# What each mutation does at a minibinder's interface with a ferredoxin subunit

The target is a non-heme iron oxygenase ferredoxin subunit, possibly just one domain of it.

Target sequence: MAFIEVAKLKDLEPGQAKHVKANNQEIAIFNVDGNIYATTNICLHVGGPLGEGNLEGNTITCPWHGWQYDVINGQCKTIPTFKLQTYKVKIENGKIMVDV

Starting minibinder, the first baseline: SSLRELRREMAETFRRFFRNMKRRGVEVTPEDLILVMMDTFPELPRLFGSQRELRRFLRRLLEEVGIRDYQEDFSDEEMEDLLDEMARRMWENQ

Computed backbone of the complex, before any changes:
């Protein structure tokens, strides 16, 4: 278990998604009304970059083919049997920390 | 032909999908595959004059994907059942 700083909180505004890296992991972080969530950045479809997609509420839409996910729990809304990996997040001294 | 090129591009898309799922240890059931196909290529049935023609294309597509490399224990009978159901659902859902 290791929390790693991936961004500063001030640089992820509400409604914003961002692609970040932690060690060898491609991670997407999301600000949903002030709450920060993290998933894999790799869309289950064909690997599109979720952190570059469109975040509406708690739903991220992949920019390549529009697959959609709940960013809080990782549930794929497009194919309900699929689920993204999620990561634990904490905020420490204005820093977004992700447990990789 | 343009259909051959489309099939090649679709096959490359699906190989990426299967490799991504395998890398993550996600099992893809026949039902999941049908849903993924319908979602990824919703306009495909409009290119064919019959469900039989669509089924023939889907067979060639799955063969070109190399689906048995990604679906262990996938028998010939299971392949035919998948093709039947996929073609029917795509055709009826257009």
């Amino acid at each position: 278990m290791a929390f790693i700083e991936v961004a500063k909180l001030k640089d992820l505004e509400p409604g914003q998604a961002k692609h970040v890296k932690a060690n060898n992991q491609e991670i997407a972080i999301f600000n949903v009304d002030g709450n920060i969530y993290a998933t894999t950045n790799i869309c289950l479809h064909v690997g599109g970059p979720l952190g570059e997609g469109n975040l509406e509420g708690n739903t991220i839409t992949c920019p390549w083919h529009g697959w959609q996910y709940d960013v809080i729990n990782g549930q794929c809304k497009t194919i309900p049997t699929f689920k993204l990996q999620t990561y634990k997040v904490k905020i420490e001294n204005g820093k977004i920390m992700v447990d990789v | 032909s343009s259909l051959r090129e489309l099939r090649r591009e679709m096959a490359e898309t699906f190989r990426r999908f299967f490799r991504n799922m395998k890398r993550r240890g996600v099992e893809v059931t026949p039902e999941d595959l049908i849903l993924v196909m319908m979602d990824t290529f919703p306009e495909l049935p409009r290119l064919f004059g019959s469900q039989r023609e669509l089924r023939r294309f889907l067979r060639r597509l799955l063969e070109e994907v190399g689906i048995r490399d990604y679906q262990e224990d996938f028998s010939d009978e299971e392949m035919e059942d998948l093709l039947d159901e996929m073609a029917r659902r795509m055709w009826e859902n257009q």

Everything below, from the structures to the effects on binding, is inferred by computation; none of it has been observed in an experiment.

## Helix 1, helix 2 and the loop between them

The first mutant carries M21→R, in the binder's helix 1. It is inferior to the baseline by the score, so the baseline stays as it is. The model doesn't settle on a reliable placement for either version, so there are no contacts to compare. What is certain is the chemistry: a nonpolar side chain gives way to a long, positively charged one. That would be a poor trade if this position faces a greasy part of the target, which is an inference and not something the structures show here.

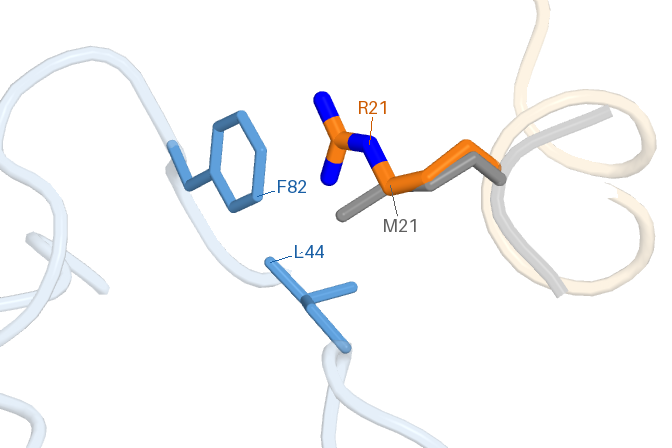
Close-up of M21→R on the binder, with the old side chain in gray, the new one in orange and target residues L44 and F82 in blue. Each close-up shows one of several predicted models, with close polar atoms joined by dashes; the description keeps to bonds found in a majority of the models.

Next comes L35→K, in the binder's helix 2, again on the starting design. This mutant is expected to be a weaker binder than the baseline and is not kept. The placement is again too uncertain to read contacts from, before or after. As at position 21, a charge replaces a purely nonpolar side chain, and the likely cost is lost hydrophobic character.

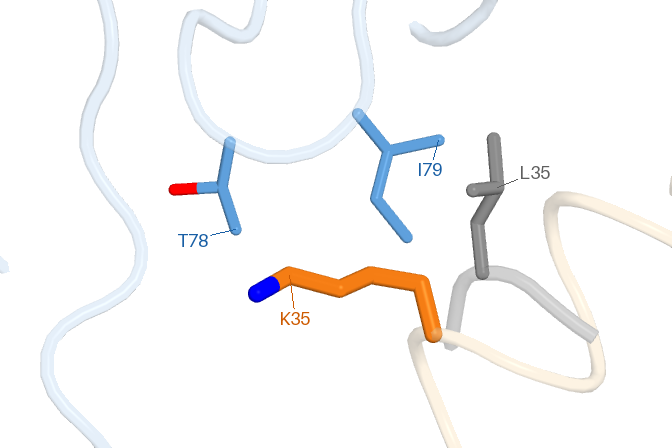
Close-up of L35→K on the binder, with target residues T78 and I79.

The third mutant has V26→I, in the loop that joins helices 1 and 2. The mutation is predicted to be helpful, and the mutant becomes the new baseline. It also comes with a placement clear enough to interpret: the binder's I26 rests against L44 and F82 of the target. The old V26 has no reliable contacts to set beside that. Isoleucine is simply a larger nonpolar side chain than valine, so it probably offers more surface to these two hydrophobic residues.

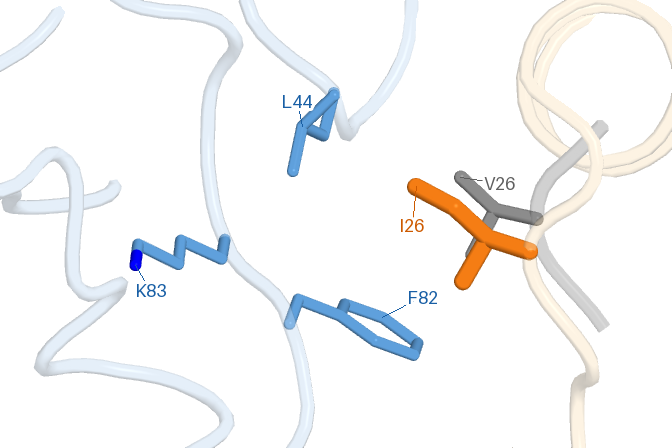
Close-up of V26→I on the binder, with target residues L44, F82 and K83.

## Helix 2 beside W67 and I79

With I26 in place, the next mutation is V36→M in the binder's helix 2. This mutant is far inferior to the baseline by the score, and V36 stays. In the baseline, V36 sits against W67 and I79 of the target. With M36 the model no longer gives a trustworthy placement, so the new contacts can't be described. Both side chains are nonpolar, so polarity is not the issue; the longer, more flexible methionine may fit less well where the compact valine sits.

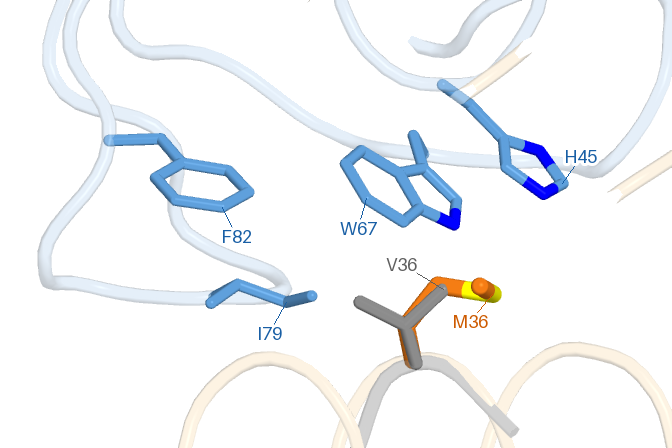
Close-up of V36→M on the binder, with target residues H45, W67, I79 and F82.

D39→S lies one turn further along the same helix. The mutant is expected to be a much stronger binder than the baseline and replaces it. The local contact hardly explains this, because D39 and S39 both hydrogen-bond to the target's W67. Elsewhere, the binder's N20 swaps its hydrogen bonds to the backbone of C43 and L44 for one to the backbone of H45, and R24 leaves I42, which is no obvious gain. One plausible reason is that serine keeps the hydrogen bond without placing a negative charge beside an aromatic residue.

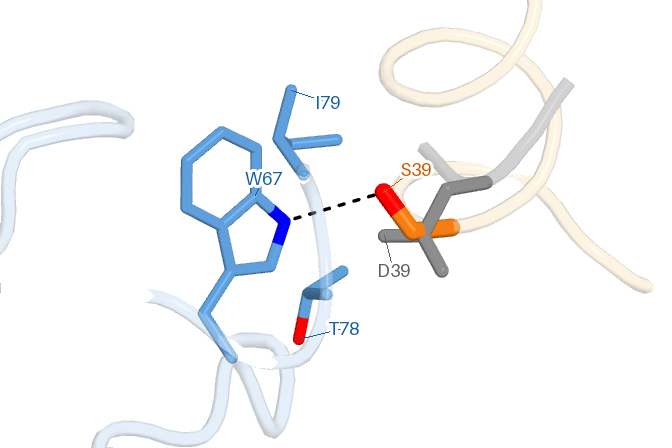
Close-up of D39→S on the binder, with target residues W67, T78 and I79.

## Helix 1 along the 42–47 loop, with helix 2 at T81

The next mutant combines M21→I in helix 1, E64→R in helix 4 and F74→L in a loop. It is superior to the baseline by the score, and all three mutations are carried forward. I21 keeps the contacts of M21, against L44 and F82 of the target. Positions 64 and 74 have no lasting contact with the target in either version. Two gains appear elsewhere: the binder's F17 now reaches W67, and N20 adds a hydrogen bond to the backbone of L44. These may contribute, but the three mutations can't be separated here.

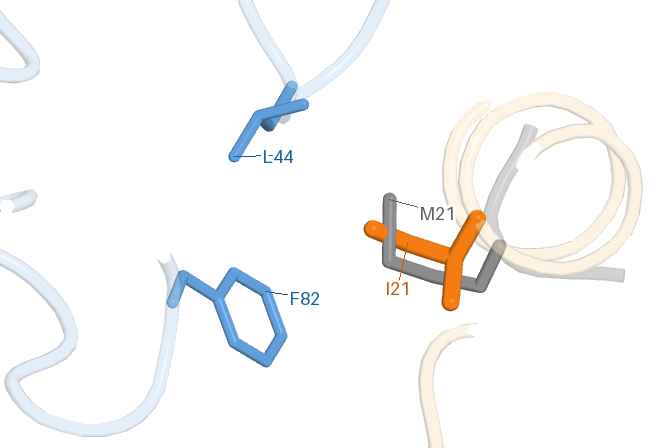
Close-up of M21→I on the binder, with target residues L44 and F82.

I21→M/D32→V/L35→V then puts methionine back at 21 and changes two residues of helix 2. The combination is predicted to be very harmful, so the baseline keeps I21, D32 and L35. There, D32 hydrogen-bonds to the target's T81 and lies against I79 and F82, while L35 makes only slight contact with T78, I79 and P80. The mutant has no dependable placement, so its contacts are unknown. Valine's side chain can't form the hydrogen bond that D32 makes, which is a likely part of the loss, though the other two mutations may share in it.

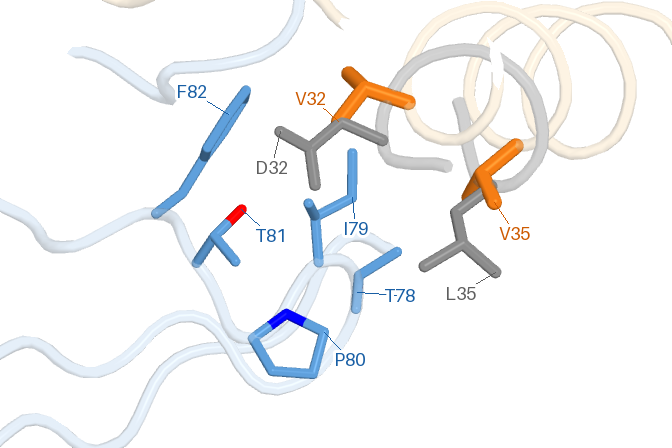
Close-up of D32→V and L35→V on the binder, with target residues T78, I79, P80, T81 and F82.

N20→M/I21→F/R24→Q changes three helix 1 residues that face the target. This mutant is expected to be a far weaker binder than the baseline, which is retained. N20 of the baseline hydrogen-bonds to the backbone of C43, L44 and H45; M20 loses all of that and rests on V46 and G47 instead. F21 keeps the contacts with L44 and F82, Q24 has a weaker hold on L44 than R24 does, and F17 loses W67. The missing hydrogen bonds are the clearest suspect, since methionine can't replace asparagine's polar group, but the mutations are not tested apart.

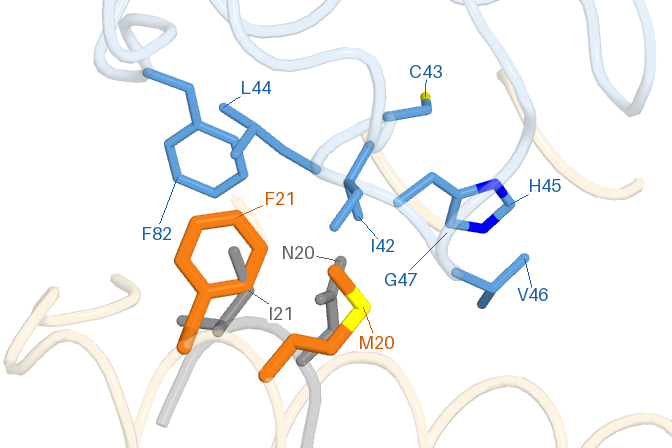
Close-up of N20→M and I21→F on the binder, with target residues I42, C43, L44, H45, V46, G47 and F82.

## Positions away from the target, and R24

S75→T sits in a loop of the binder. Its score is about level with the baseline's, so the mutation is predicted to be harmless and is not adopted. Neither side chain has a lasting contact with the target, and both are small and polar, so little change is unsurprising. The mutant's model does lose the contact between the binder's F17 and W67, apparently at no real cost.

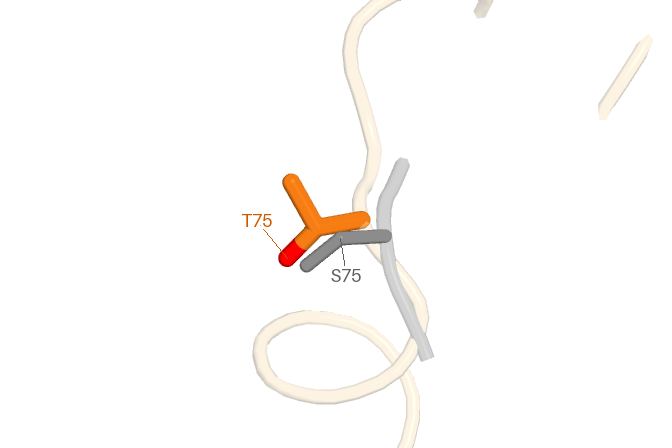
Close-up of S75→T on the binder, where no target residue is close enough to be drawn.

E12→D/R24→A/F48→V changes two positions in helix 1 and one in a loop. The mutant is superior to the baseline by the score and takes its place. Only position 24 touches the target: R24 lies against L44, while A24 just grazes it. F17 again loses W67. The visible contacts therefore shrink while the prediction improves, and they don't explain the result. Nor can the gain be assigned to any one of the three mutations.

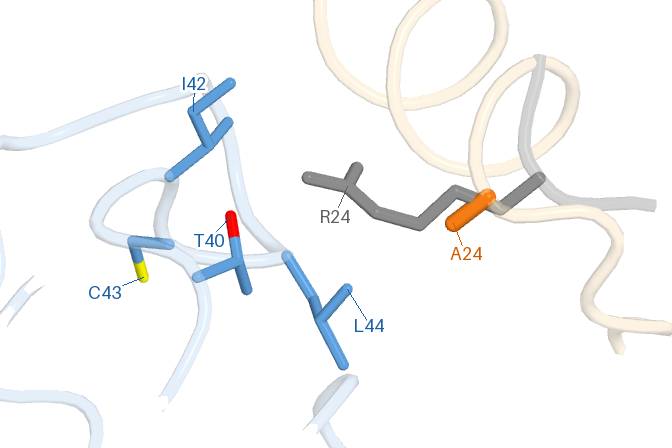
Close-up of R24→A on the binder, with target residues T40, I42, C43 and L44.

## The polar contacts of helices 1 and 2

N20→E/A24→F/T40→A alters two residues of helix 1 and one of helix 2. Together they are predicted to be severely harmful, and the baseline stands. In it, N20 hydrogen-bonds to the backbone of C43, L44 and H45, and the binder's T40 hydrogen-bonds to H45 and rests against it. The mutant gives no trustworthy placement. Alanine can't make T40's side-chain hydrogen bond, and glutamate brings a negative charge to position 20; either could hurt, as could the bulk of F24.

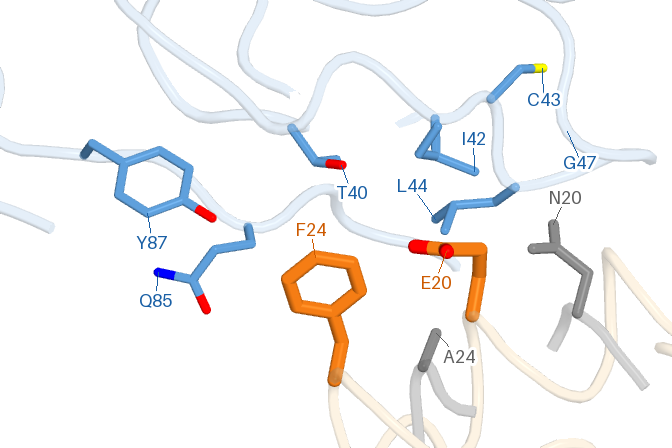
Close-up of N20→E and A24→F on the binder, with target residues T40, I42, C43, L44, G47, Q85 and Y87.

M10→A is a single mutation near the start of helix 1. The mutant is neither superior nor inferior by the score, to any meaningful degree, and the baseline is unchanged. M10 has no lasting contact with the target, and neither does A10. Trimming a side chain that doesn't take part in the interface would be expected to matter little.

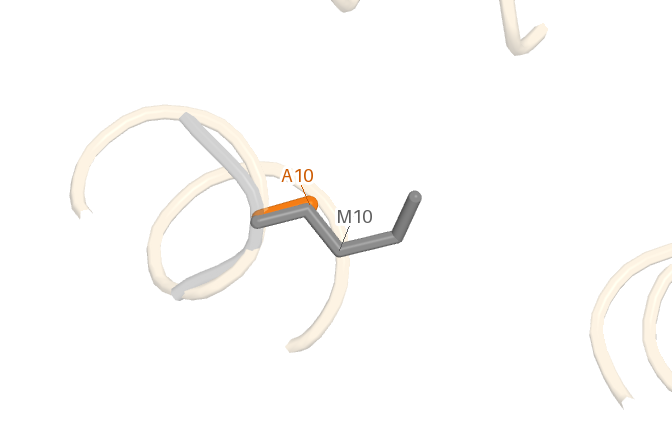
Close-up of M10→A on the binder, where no target residue is close enough to be drawn.

N20→H/D32→N/S39→T tries close polar relatives at three contact positions. Even so, the mutant is expected to be a much weaker binder, and the baseline remains. N32 keeps D32's contacts with I79, F82 and T81, and T39 keeps the hydrogen bond to W67 while adding contact with T78. Position 20 changes most: H20 rests on I42 and L44 but keeps only the hydrogen bond to the backbone of C43. Losing the bonds to L44 and H45 is the most visible damage, though the other two mutations aren't cleared.

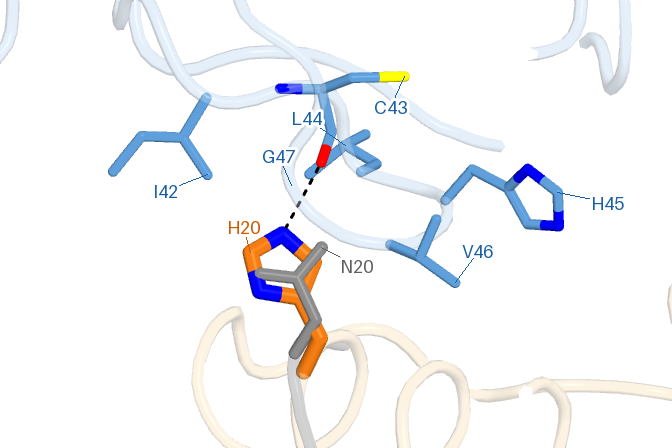
Close-up of N20→H on the binder, with target residues I42, C43, L44, H45, V46 and G47.

R16→M/A24→L/D32→E follows, spread over helices 1 and 2. This mutant is inferior to the baseline by the score and is dropped. R16 both touches V46 and hydrogen-bonds to its backbone; M16 keeps only the touch. L24 gains a fuller contact with L44, E32 repeats the contacts of D32, and N20 adds contact with V46. The lost hydrogen bond, which methionine can't make, is the one clear deficit and may outweigh the extra nonpolar contact.

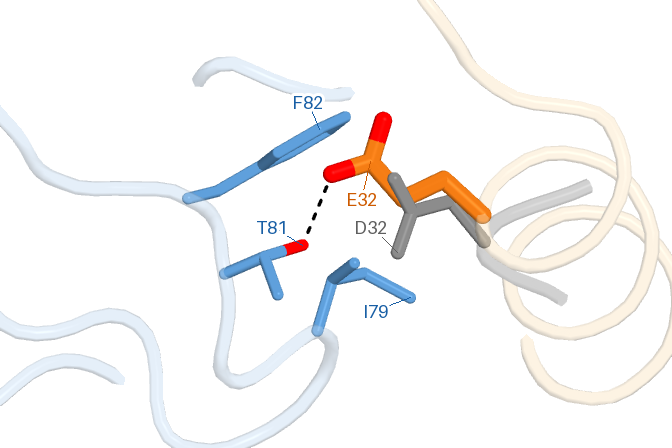
Close-up of D32→E on the binder, with target residues I79, T81 and F82.

## The outer part of helix 1

T13→I is a single mutation in helix 1. It is predicted to be harmless, with a score close to the baseline's, and the baseline keeps T13. Both side chains only brush H45 and V46 of the target. With so light a contact, exchanging a polar side chain for a nonpolar one probably has little to act on.

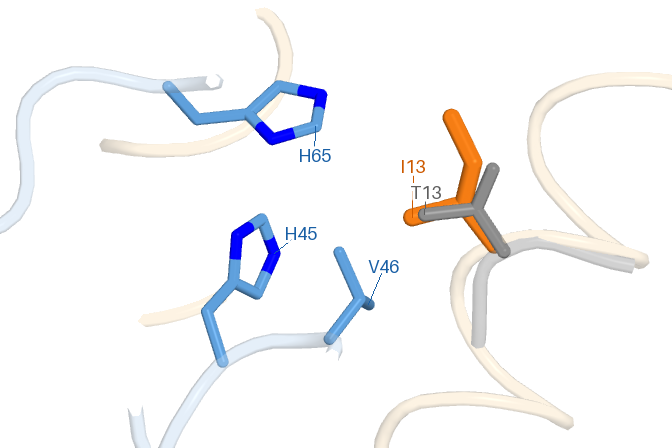
Close-up of T13→I on the binder, with target residues H45, V46 and H65.

S2→F lies at the very start of helix 1. The mutant is expected to bind about as well as the baseline, which is left as it was. Neither S2 nor F2 has a lasting contact with the target, so even a large aromatic side chain seems to find nothing to work with here.

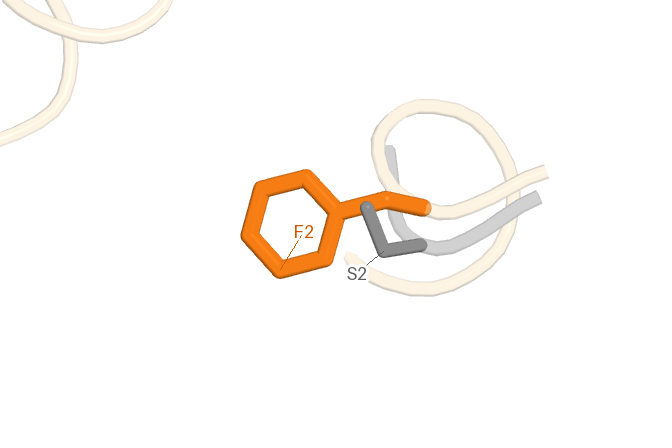
Close-up of S2→F on the binder, where no target residue is close enough to be drawn.

T13→E/F17→Y/E27→V joins two helix 1 mutations to one in the following loop. The combination is predicted to be very harmful, and the baseline is kept. This happens although E13 gains a hydrogen bond to H65 and contact with V46, and Y17 keeps F17's contacts with H45 and F82. On the other side, V27 loses a faint contact with F82, N20 loses its hydrogen bond to the backbone of H45, and V36 loses I79. Those losses may outweigh the gains, but which mutation causes them is unclear.

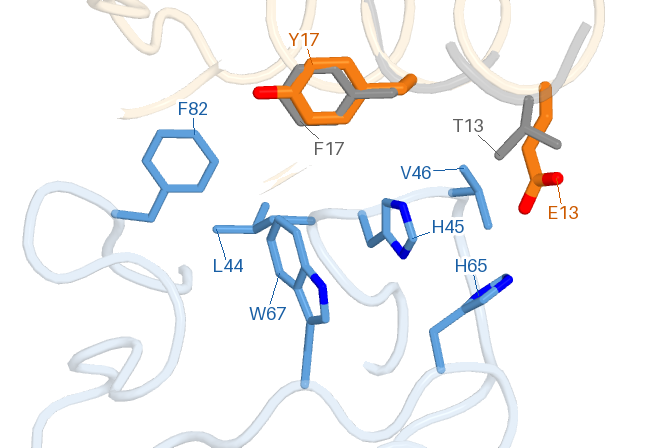
Close-up of F17→Y and T13→E on the binder, with target residues L44, H45, V46, H65, W67 and F82.

The overall best design is the mutant with E12→D/R24→A/F48→V, built on V26→I, D39→S and M21→I/E64→R/F74→L. It is far superior to the starting design by the score, and its modelled interface is well defined.

Final minibinder: SSLRELRREMADTFRRFFRNIKRAGIEVTPEDLILVMMSTFPELPRLVGSQRELRRFLRRLLERVGIRDYQEDLSDEEMEDLLDEMARRMWENQ

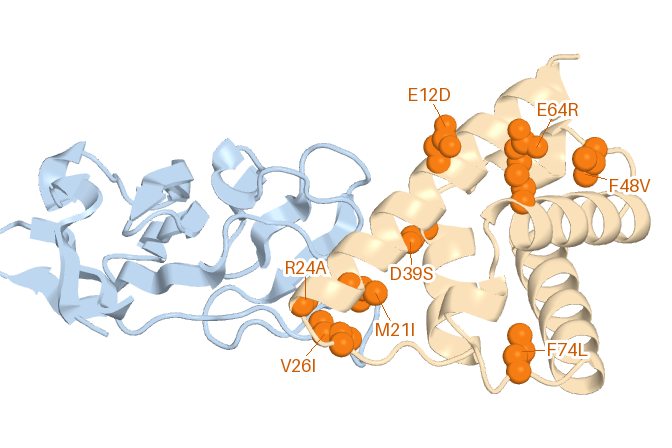
The whole final complex, with the target in pale blue, the binder in pale orange and the side chains that differ from the start as orange spheres.

## What this target wants from a binder

The predictions favor a nonpolar patch on the binder facing L44 and F82 of the target. Positions 21 and 26 supply it, with F17 alongside on H45 and F82. Isoleucine serves well at 26, where it beats valine on its own. At 21, isoleucine belongs to an improved combination, while arginine alone is unfavorable. Position 35 also appears to prefer leucine to lysine.

On helix 2, the predictions favor a compact valine at 36, against W67 and I79, and clearly disfavor methionine. At 39, a small, uncharged serine that hydrogen-bonds to W67 is strongly preferred to aspartate. D32 and T40 hydrogen-bond to T81 and H45, and nonpolar replacements there appear only in combinations that do much worse.

On helix 1, N20 looks central because it hydrogen-bonds to the backbone of C43, L44 and H45. Methionine, glutamate and histidine at that position all occur in much weaker predicted binders, though never alone. R16 probably deserves keeping for its hydrogen bond to the backbone of V46. A small alanine is acceptable at 24, and fuller contact with L44 there brings no demonstrated benefit.

The main things to avoid are charges in the nonpolar patch and swaps that give up hydrogen bonds to the 43–46 loop. Added contacts alone are a weak guide, since some mutants gain them and still score worse. Positions 2, 10 and 75, which lie away from the target, and 13, at its edge, tolerate the single changes tried and offer little to gain from them.